# An antibody Fv against a ribonuclease P protein

The surface this antibody covers is made mostly of loops, bordered by helix ends and short stretches of strand. It belongs to the ribonuclease P protein component of Candidatus Berkelbacteria. All structures and outcomes here are computed predictions, and none comes from an assay.

Target: MLKNIHRLRKSREIQRVFQKGKQTRSQNFIIRYLPSRNQVSRFAFVVGTKVDKRATRRNALKRQMREVVRKNLEKVPAGFDIIIIGNKIPNWPIEQKKIVDELGKLLLSLH

Starting antibody: VH: QVQLQQPGAELVKPGASVKLSCKASGYIGRSTGMHWVKQRPGHGLEWIGEIFLFYDRINYNEKIQKKATLTADKSSSTAFMQLSSLTSEDSAVYYCARLNYVTMTAVWGAGTTVTVSS VL: DILLTQSPAILSVSPGERVSFSCRASQSVYDLLHWYQQRTNGSPRLLIKYTTELASGIPSRFSGSGSGTDFTLSINSVESEDIANYYCQQGLIYPPTFGSGTKLEIK

Predicted complex (target, then binder):
């Protein structure tokens, strides 16, 4: 579980990342990220209804994404506000290994 | 275990510039910031700035006039701070410190004593 | 900038006594408050991270408490090696800031 210090929660701060952040993407994920006033990096996770209409499935994916981030925090630059977006996932559920591999590589691409 | 090597002393004349180095031995990761801190004799600790060796971000203390310029050499794991237009107010010990933002571990160099004298 | 106010400026105690150091922040720093020790002619040394967590290699006689704006560092039985200056530091937002320090003296 990601510690609370790594959670990006305020609506206004999330909107700044959407509006002003850099973007990088993979087949199934988009990351938007912006330098912040906070010294530690903070994360928000977004899975829209276009990925899955069922809230339980969307929340399950968010938990998987959080676990990948938690395990790879050493690979992530400090001092950023980061939004990780589940994108184009046509055949749910995706195997956890694929999520780990794909999202892990995407996190390494942040600069 | 990571150690930070700094030169012990620098004697410089007013108006000159000096470039201080901080060489890390051991692993320096993406979640690690290299900080610089000034301490004048009998005073507390004043944060100057932070540089990340592996991506384009430098943070400066905006309340300190642009005295310092931070750079880094990734290949040698060395951070640098150039101090320009030196005055007696710049005489201090300058520490570098490595902060890992995941583990919240901090390693400090022994400091470089800069003496500005005419 | 977040101002950290430490009190008192000097603490003078006998060996074996319990001592407490106070740090007050000008706004909430949640639990992102850290404590450093600096012996004469030495570098700062991290003692406590995240208000309560002992840093690696730090003796258990050190402890930290508090939250939000009010924080305390404690030594439950002072030893002569504890003679030093003690600084609090907030790690919430840029710029990181330090308190002015409290000097510990042994009678």
């Amino acid at each position: 579980m990601l510690k609370n210090i790594h959670r990006l929660r305020k609506s206004r701060e999330i909107q700044r990342v959407f509006q002003k952040g850099k973007q990088t993407r993979s087949q199934n994920f988009i990351i938007r990220y912006l330098p912040s006033r906070n010294q530690v990096s903070r994360f928000a996770f977004v899975v829209g209804t276009k990925v899955d209409k069922r809230a339980t499935r969307r929340n399950a994916l968010k938990r998987q994404m959080r676990e990948v981030v938690r395990k790879n925090l050493e690979k992530v630059p400090a001092g950023f506000d980061i939004i990780i977006i589940g994108n184009k996932i046509p055949n749910w559920p995706i195997e956890q290994k694929k999520i780990v591999d794909e999202l892990g590589k995407l996190l390494l691409s942040l600069h | 275990q990571v150690q930070l090597q700094q030169p012990g002393a620098e004697l410089v004349k007013p108006g000159a510039s000096v470039k201080l180095s901080c060489k890390a031995s051991g692993y320096i990761g993406r979640s690690t910031g290299m900080h610089w801190v000034k301490q004048r004799p009998g005073h507390g600790l004043e944060w100057i700035g932070e540089i990340f060796l592996f991506y384009d971000r430098i943070n400066y203390n905006e309340k300190i006039q642009k005295k310092a310029t931070l750079t880094a050499d990734k290949s040698s794991s060395t951070a640098f701070m150039q101090l320009s237009s030196l005055t007696s107010e710049d005489s201090a010990v300058y520490y570098c410190a490595r902060l890992n933002y995941v583990t919240m571990t901090a390693v400090w160099g022994a400091g470089t004593t800069v003496t500005v004298s005419s | 900038d977040i101002l950290l106010t430490q009190s008192p400026a000097i603490l003078s105690v006998s060996p074996g006594e319990r001592v407490s150091f106070s740090c007050r922040a000008s706004q909430s720093v949640y639990d992102l408050l850290h404590w450093y020790q600096q012996r004469t002619n030495g570098s700062p040394r991290l003692l406590i991270k995240y208000t309560t967590e002992l840093a690696s290699g730090i003796p258990s006689r050190f402890s930290g408490s508090g939250s939000g704006t009010d924080f305390t560092l404690s030594i439950n039985s002072v030893e002569s090696e504890d003679i030093a200056n003690y600084y609090c530091q907030q790690g919430l937002i840029y710029p990181p800031t330090f308190g002015s320090g409290t000097k510990l003296e042994i009678k």

Residues are numbered sequentially along each chain. The heavy chain mainly covers target Leu73 to Phe80, also reaching Ser36, Gln39, Leu108 and Leu110. Light-chain CDR-L3 runs along target Arg37, Asn38 and Gln39, while the other light-chain loops meet target Ile5. Each design is made from the running best and compared with it.

## The helix ends and the Arg37–Gln39 loop

The first design combines heavy-chain R30K and S31A in CDR-H1, and it ranks about level with the start, which remains the running best. Arg30 hydrogen-bonds to the backbone of target Lys75 and Leu110. Lys30 bonds to the backbone of target Leu108 instead, while still lying against Lys75 and Pro77. Ala31, like the serine, rests on target Glu74. Either long, basic side chain seems able to find backbone oxygens near these helix ends.

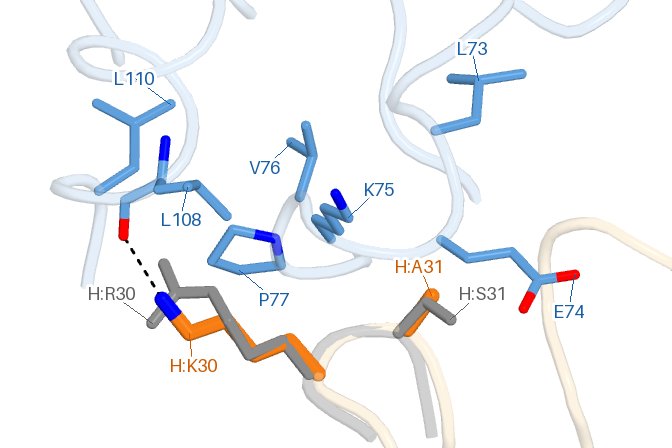
Heavy-chain R30K and S31A near target Glu74, Lys75, Pro77 and Leu108, with old side chains gray, new ones orange and target residues blue. Dashes in these pictures mark polar contacts in a single prediction; the description keeps to bonds found in a majority of the models.

With light-chain Y30Q and I93L, the modelled interface improves, and both changes are carried forward. In CDR-L1, Gln30 grazes target Ile5, whereas the tyrosine had no persistent partner. In CDR-L3, Leu93 keeps isoleucine's contacts with target Arg37 and Asn38 and the backbone hydrogen bond to Gln39. Light-chain Gly91 gains a backbone bond to that glutamine too. Moving the side-chain branch away from the main chain may help the loop settle, though the paired changes cannot be separated.

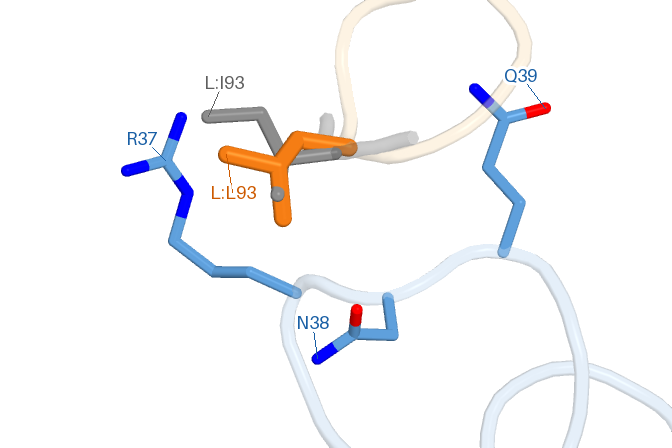
Light-chain I93L beside target Arg37, Asn38 and Gln39.

## CDR-H2 and the light-chain loops

Heavy-chain R57N together with light-chain L32F ranks far worse. In the running best, Arg57 lies across target Pro35 and Gly79 and hydrogen-bonds to the backbone of Ser36, Ala78 and Gly79, while Leu32 rests on target Ile5. The new design cannot be placed reliably, so its contacts are unknown. Asparagine is probably too short to bridge those target segments, and phenylalanine may also crowd its site.

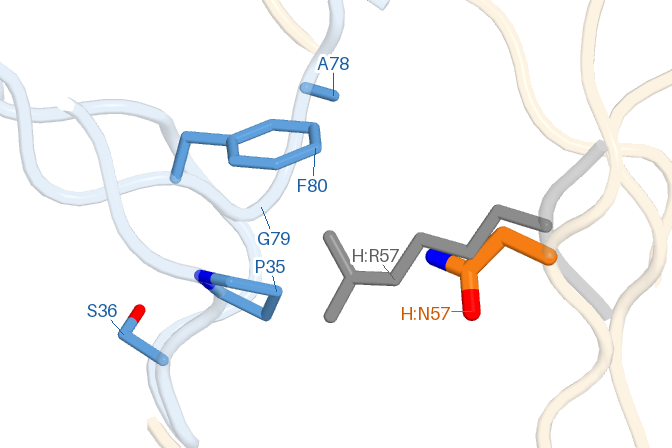
Heavy-chain R57N near target Pro35, Ser36, Ala78 and Gly79.

Next, heavy-chain Y55I joins light-chain Q90L, Y94N and P96S, and predicted affinity is much lower. Before the changes, Tyr55 covers target Pro77 and bonds to the Ala78 backbone. Tyr94 lies along target Arg37 to Gln39 and bonds to Arg37, while Pro96 and, more lightly, Gln90 touch target Gln39. No dependable arrangement emerges afterwards. Removing two broad aromatic side chains is a plausible cause, although any of the changes could contribute.

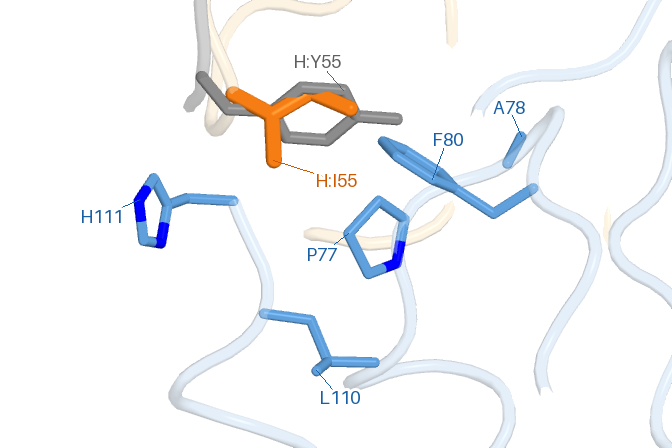
Heavy-chain Y55I near target Pro77, Ala78 and Phe80, with the variant laid onto the earlier design's pose.

## Around target Gln39

The modelled interaction gets much weaker with heavy-chain Y101F and light-chain L93F. In CDR-H3, Phe101 preserves the tyrosine's contacts with target Gln39 and Ala78. Phe93, however, touches only target Arg37, giving up Asn38 and the backbone bond to Gln39. Light-chain Tyr94 and heavy-chain Ser31 and Arg57 also lose hydrogen bonds, though Arg57 picks up target Phe80. The spread of the losses suggests a shift of the whole antibody, perhaps caused by the bulky ring at light-chain 93.

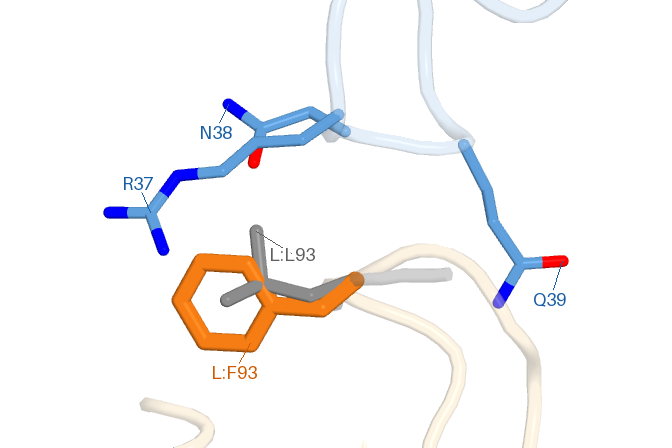
Light-chain L93F beside target Arg37, Asn38 and Gln39.

Light-chain L92A and L93T give a design that ranks far below the running best. Ala92 retains the main-chain hydrogen bond with target Gln39, which needs no particular side chain. Thr93 keeps only the target Arg37 contact, and neither it nor light-chain Gly91 now bonds to Gln39. Heavy-chain Tyr101 gains a bond to that glutamine, but heavy-chain Arg57 leaves target Gly79. The smaller side chains may hold CDR-L3 less well against the target loop.

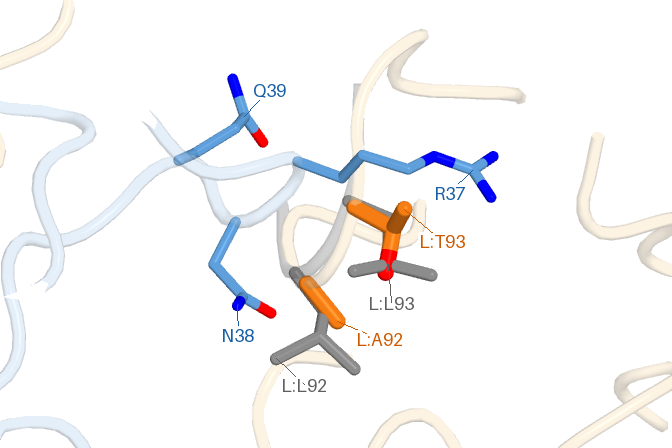
Light-chain L92A and L93T alongside target Arg37, Asn38 and Gln39.

When light-chain L93W is paired with P95E, the modelled interface deteriorates sharply. Leu93 had fitted against target Arg37 and Asn38, with Pro95 just brushing Arg37, and the new complex is too uncertain to describe. Glutamate might seem a natural partner for the arginine, but it replaces a proline that probably shapes the loop. Tryptophan may also be too large here.

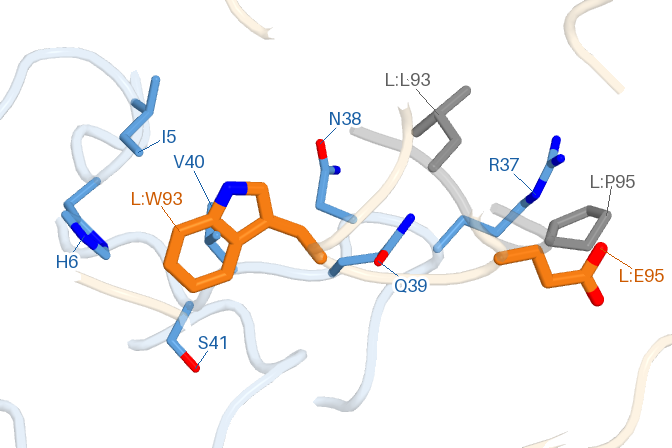
Light-chain L93W and P95E near target Arg37, Asn38 and Gln39, with the variant superimposed on the earlier design's pose.

Heavy-chain F52L with light-chain L92V leaves predicted affinity far lower. The CDR-H2 Phe52 ring sits against target Ala78, which leucine only skims. Val92 keeps the main-chain bond with target Gln39. Poorer coverage of the alanine may matter, but these modest contact differences do not explain so large a drop.

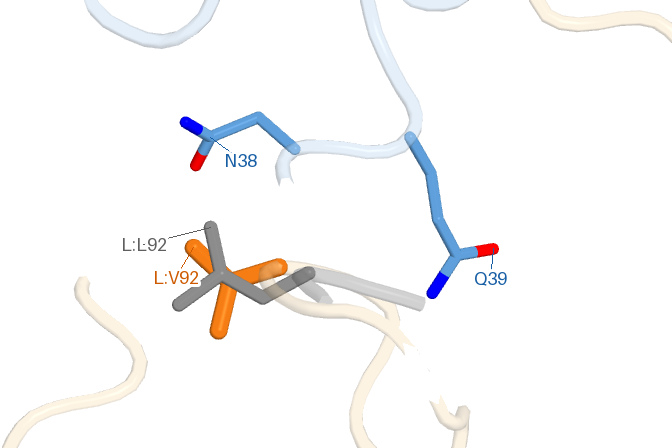
Light-chain L92V next to target Asn38 and Gln39.

## The Pro77–Phe80 patch

A design carrying heavy-chain Y55L and R57M ranks much worse. The original pair covers target Pro35, Pro77 and Gly79 and bonds to the backbone of Ser36, Ala78 and Gly79. After the changes, the antibody has no well-defined placement. Leucine and methionine offer nonpolar surface but no side-chain hydrogen-bond donors, which suggests that this patch needs more than hydrophobic cover.

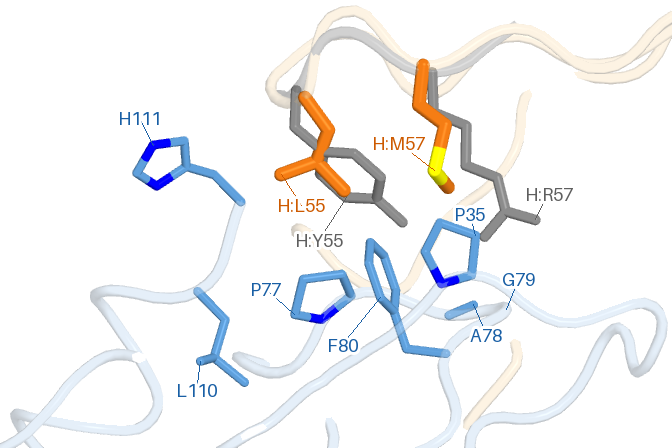
Heavy-chain Y55L and R57M near target Pro35, Pro77, Ala78, Gly79 and Phe80.

Heavy-chain R57K and M104K, combined with light-chain L93G and Y94H, make the modelled interaction far weaker. Lys57 preserves much of arginine's role, bonding to the backbone of target Ser36 and Gly79, though not Ala78. Lys104 loses methionine's faint contact with target Val40. Gly93 has no lasting contact, and His94 touches only target Arg37, without the tyrosine's hydrogen bonds. Heavy-chain Arg30 also lets go of target Lys75, despite new contacts from heavy-chain Ser31 and Tyr55. The disengaged CDR-L3 looks a likelier cause than Lys57.

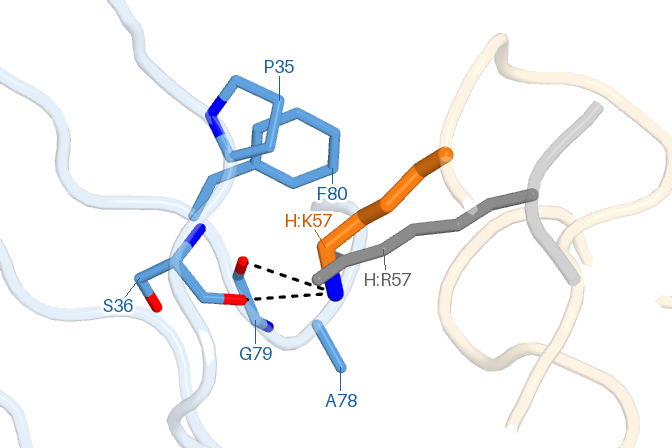
Heavy-chain R57K among target Pro35, Ser36, Ala78, Gly79 and Phe80.

## CDR-L3 and its heavy-chain neighbours

Predicted affinity is higher for heavy-chain R30K with light-chain G91L, L92Y and P96S, and this design becomes the running best. Lys30 bonds to the backbone of target Leu108 and Leu110, but no longer to Lys75. Leu91 trades glycine's backbone bond for a side-chain contact with target Gln39. Tyr92 keeps its main-chain bond to that residue, and Ser96 touches it more lightly than proline did.

Elsewhere, heavy-chain Tyr101 gains a bond to target Gln39, and both it and light-chain Leu32 reach target Val40, while heavy-chain Ser31 loses bonds to target Leu73 and Val76. Since R30K made little difference alongside S31A, a closer CDR-L3 fit is a reasonable, unproven explanation.

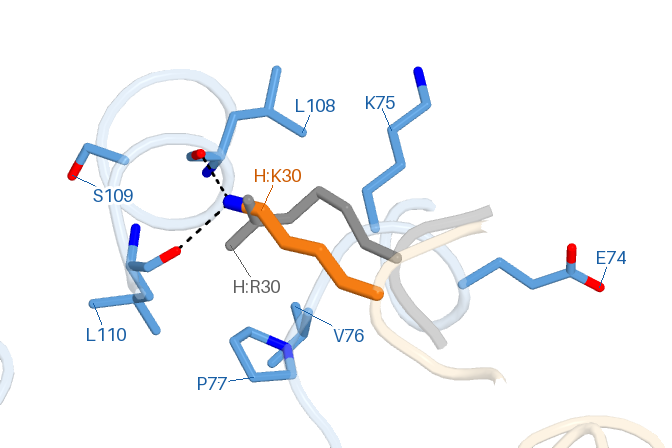
Heavy-chain R30K near target Lys75, Pro77, Leu108 and Leu110.

Heavy-chain M104L and light-chain L93N leave the ranking essentially unchanged, and neither is kept. Position 104 exchanges a glancing contact with target Val40 for one with Ile5. Asn93 loses leucine's contacts with target Arg37 and Asn38 but retains the backbone bond to Gln39, while light-chain Leu91 eases away from that glutamine. Asparagine resembles leucine in size and branching, so shape may count for more than hydrophobicity here.

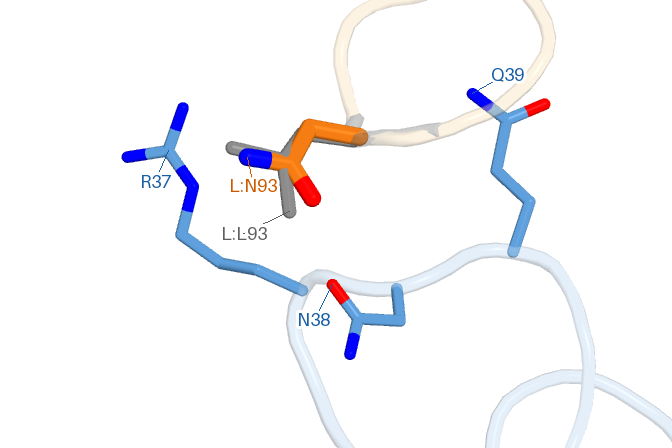
Light-chain L93N beside target Arg37, Asn38 and Gln39.

The modelled interface deteriorates greatly with light-chain L91S and L93T. Ser91 hardly reaches target Gln39, against which leucine rested. Thr93 keeps the backbone bond to Gln39 and adds one to the target Arg37 backbone, but loses the close fit against Arg37 and Asn38. Heavy-chain Arg57 also leaves target Pro35. The added hydrogen bond apparently cannot make up for shrinking both side chains.

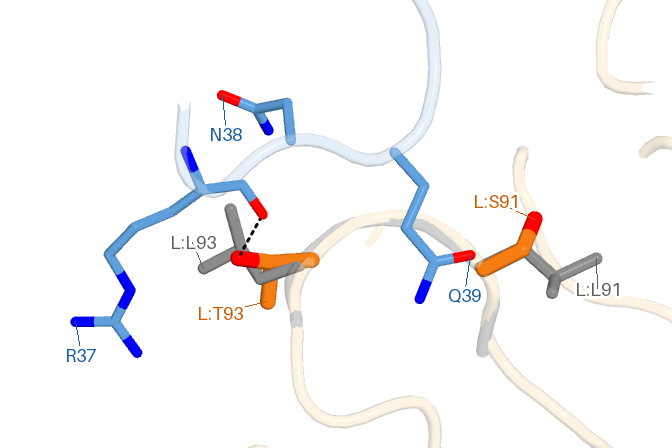
Light-chain L91S and L93T facing target Arg37, Asn38 and Gln39.

Combining heavy-chain Y55F with light-chain L93S ranks worse. Phe55 still covers target Pro77 and Phe80, but without the hydroxyl it loses the bond to the Ala78 backbone. Ser93 keeps its backbone bond to target Gln39 and gives up Arg37 and Asn38. Asn93 lost those same contacts at no clear cost, so the missing hydroxyl is a suspect, although serine's small size could also matter.

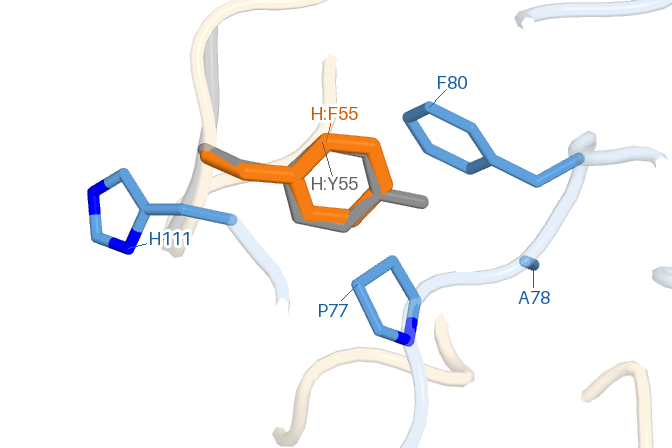
Heavy-chain Y55F against target Pro77, Ala78 and Phe80.

## Where CDR-H3 meets CDR-L3

With heavy-chain M34I and Y101H, the modelled interaction gets stronger, and both changes enter the running best. Position 34, in CDR-H1, has no sustained target contact before or after. His101 stays against target Gln39 and Ala78 but loses the tyrosine's hydrogen bond to Gln39 and its contact with Val40. Light-chain Leu91 also loosens from target Gln39. These contacts do not explain the gain. The smaller ring may fit more easily, or Ile34 may support the loops from within.

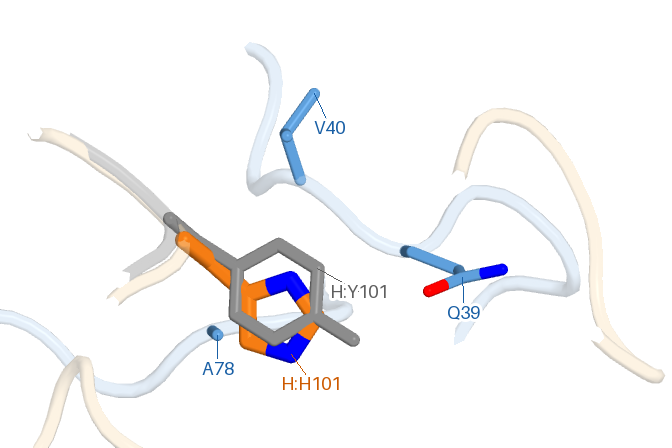
Heavy-chain Y101H near target Gln39, Val40 and Ala78.

Light-chain L91H and Y94S produce a design that ranks far worse. His91 meets target Gln39 more fully than leucine does, and heavy-chain His101 gains a bond to its backbone. Ser94 retains the backbone bonds to target Arg37 but loses the tyrosine's broad contact with Arg37, Asn38 and Gln39. Light-chain Leu93 loses its bond to target Gln39, and light-chain Tyr50 leaves target Lys3. This suggests that backbone bonds at position 94 are not enough without the large ring.

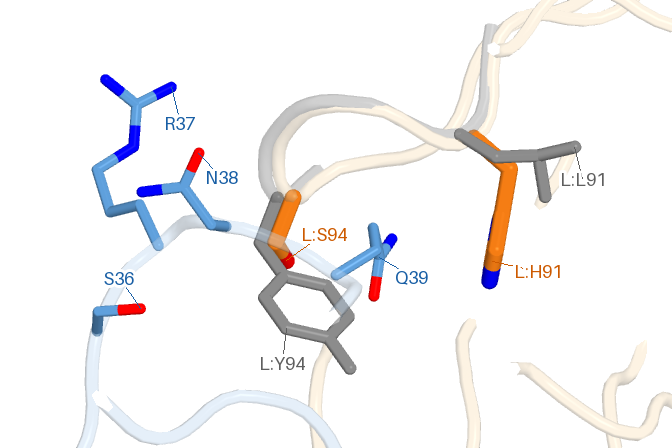
Light-chain L91H and Y94S along target Arg37, Asn38 and Gln39.

Heavy-chain S31T accompanies light-chain L32Y, Y94F and S96D, and predicted affinity is much lower. Beforehand, Ser31 bonds to the backbone of target Glu74, Leu32 rests on target Ile5, Tyr94 lines the target Arg37–Gln39 loop, and Ser96 grazes Gln39. The new design has no trustworthy placement. Extra bulk at light-chain 32 or a partly buried charge at 96 could be responsible, so the result says little about the Tyr94 hydroxyl alone.

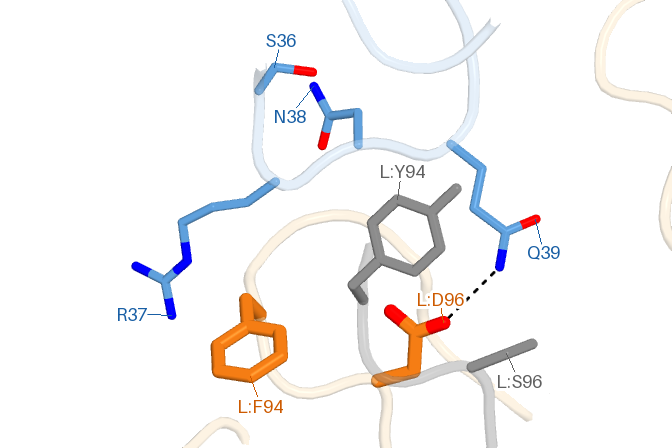
Light-chain Y94F and S96D near target Arg37, Asn38 and Gln39.

## What the target wants

The best design overall carries heavy-chain R30K, M34I and Y101H with light-chain Y30Q, G91L, L92Y, I93L and P96S. It ranks far better than the start, and its interface is predicted with confidence.

Final antibody: VH: QVQLQQPGAELVKPGASVKLSCKASGYIGKSTGIHWVKQRPGHGLEWIGEIFLFYDRINYNEKIQKKATLTADKSSSTAFMQLSSLTSEDSAVYYCARLNHVTMTAVWGAGTTVTVSS VL: DILLTQSPAILSVSPGERVSFSCRASQSVQDLLHWYQQRTNGSPRLLIKYTTELASGIPSRFSGSGSGTDFTLSINSVESEDIANYYCQQLYLYPSTFGSGTKLEIK

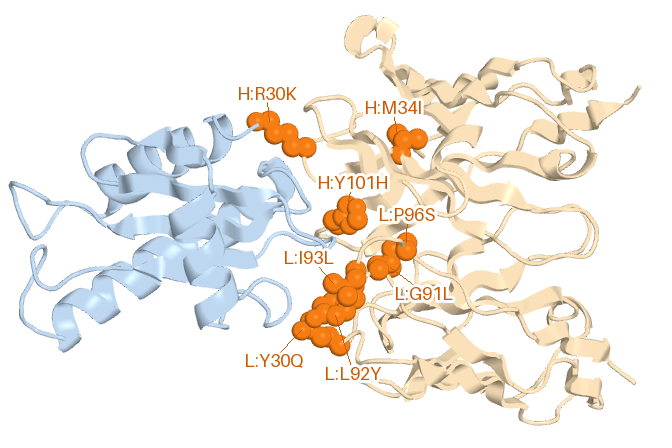
The whole final complex, with the target pale blue, the binder pale orange and side chains that differ from the start as orange spheres.

The predictions favor a binder that pairs with the target's exposed backbone and covers it with well-fitting side chains. Along target Arg37 to Gln39, light-chain positions 92 to 94 supply main-chain hydrogen bonds, with tyrosine at 92, a medium-sized side chain such as leucine at 93, and tyrosine's broad ring at 94.

Over target Pro35, Ser36 and Pro77 to Phe80, they favor heavy-chain Phe52, a hydroxyl-bearing ring at 55 and a long hydrogen-bond donor, arginine, at 57. Heavy-chain 101 suits a ring such as histidine against target Gln39 and Ala78. At the helix ends, lysine or arginine at heavy-chain 30 reaches the target backbone, while heavy-chain Ser31, Asn100 and Val102 gather around target Glu74. Light-chain Leu32 and Tyr50 cover target Ile5, and light-chain Glu53 forms a salt bridge with target Lys3.

Because every design combines changes, the cautions are inferences. The predictions disfavor large aromatics or very small residues at light-chain 93, aromatics at light-chain 32, replacing light-chain Tyr94, and removing the side-chain hydrogen-bond donors at heavy-chain 55 and 57.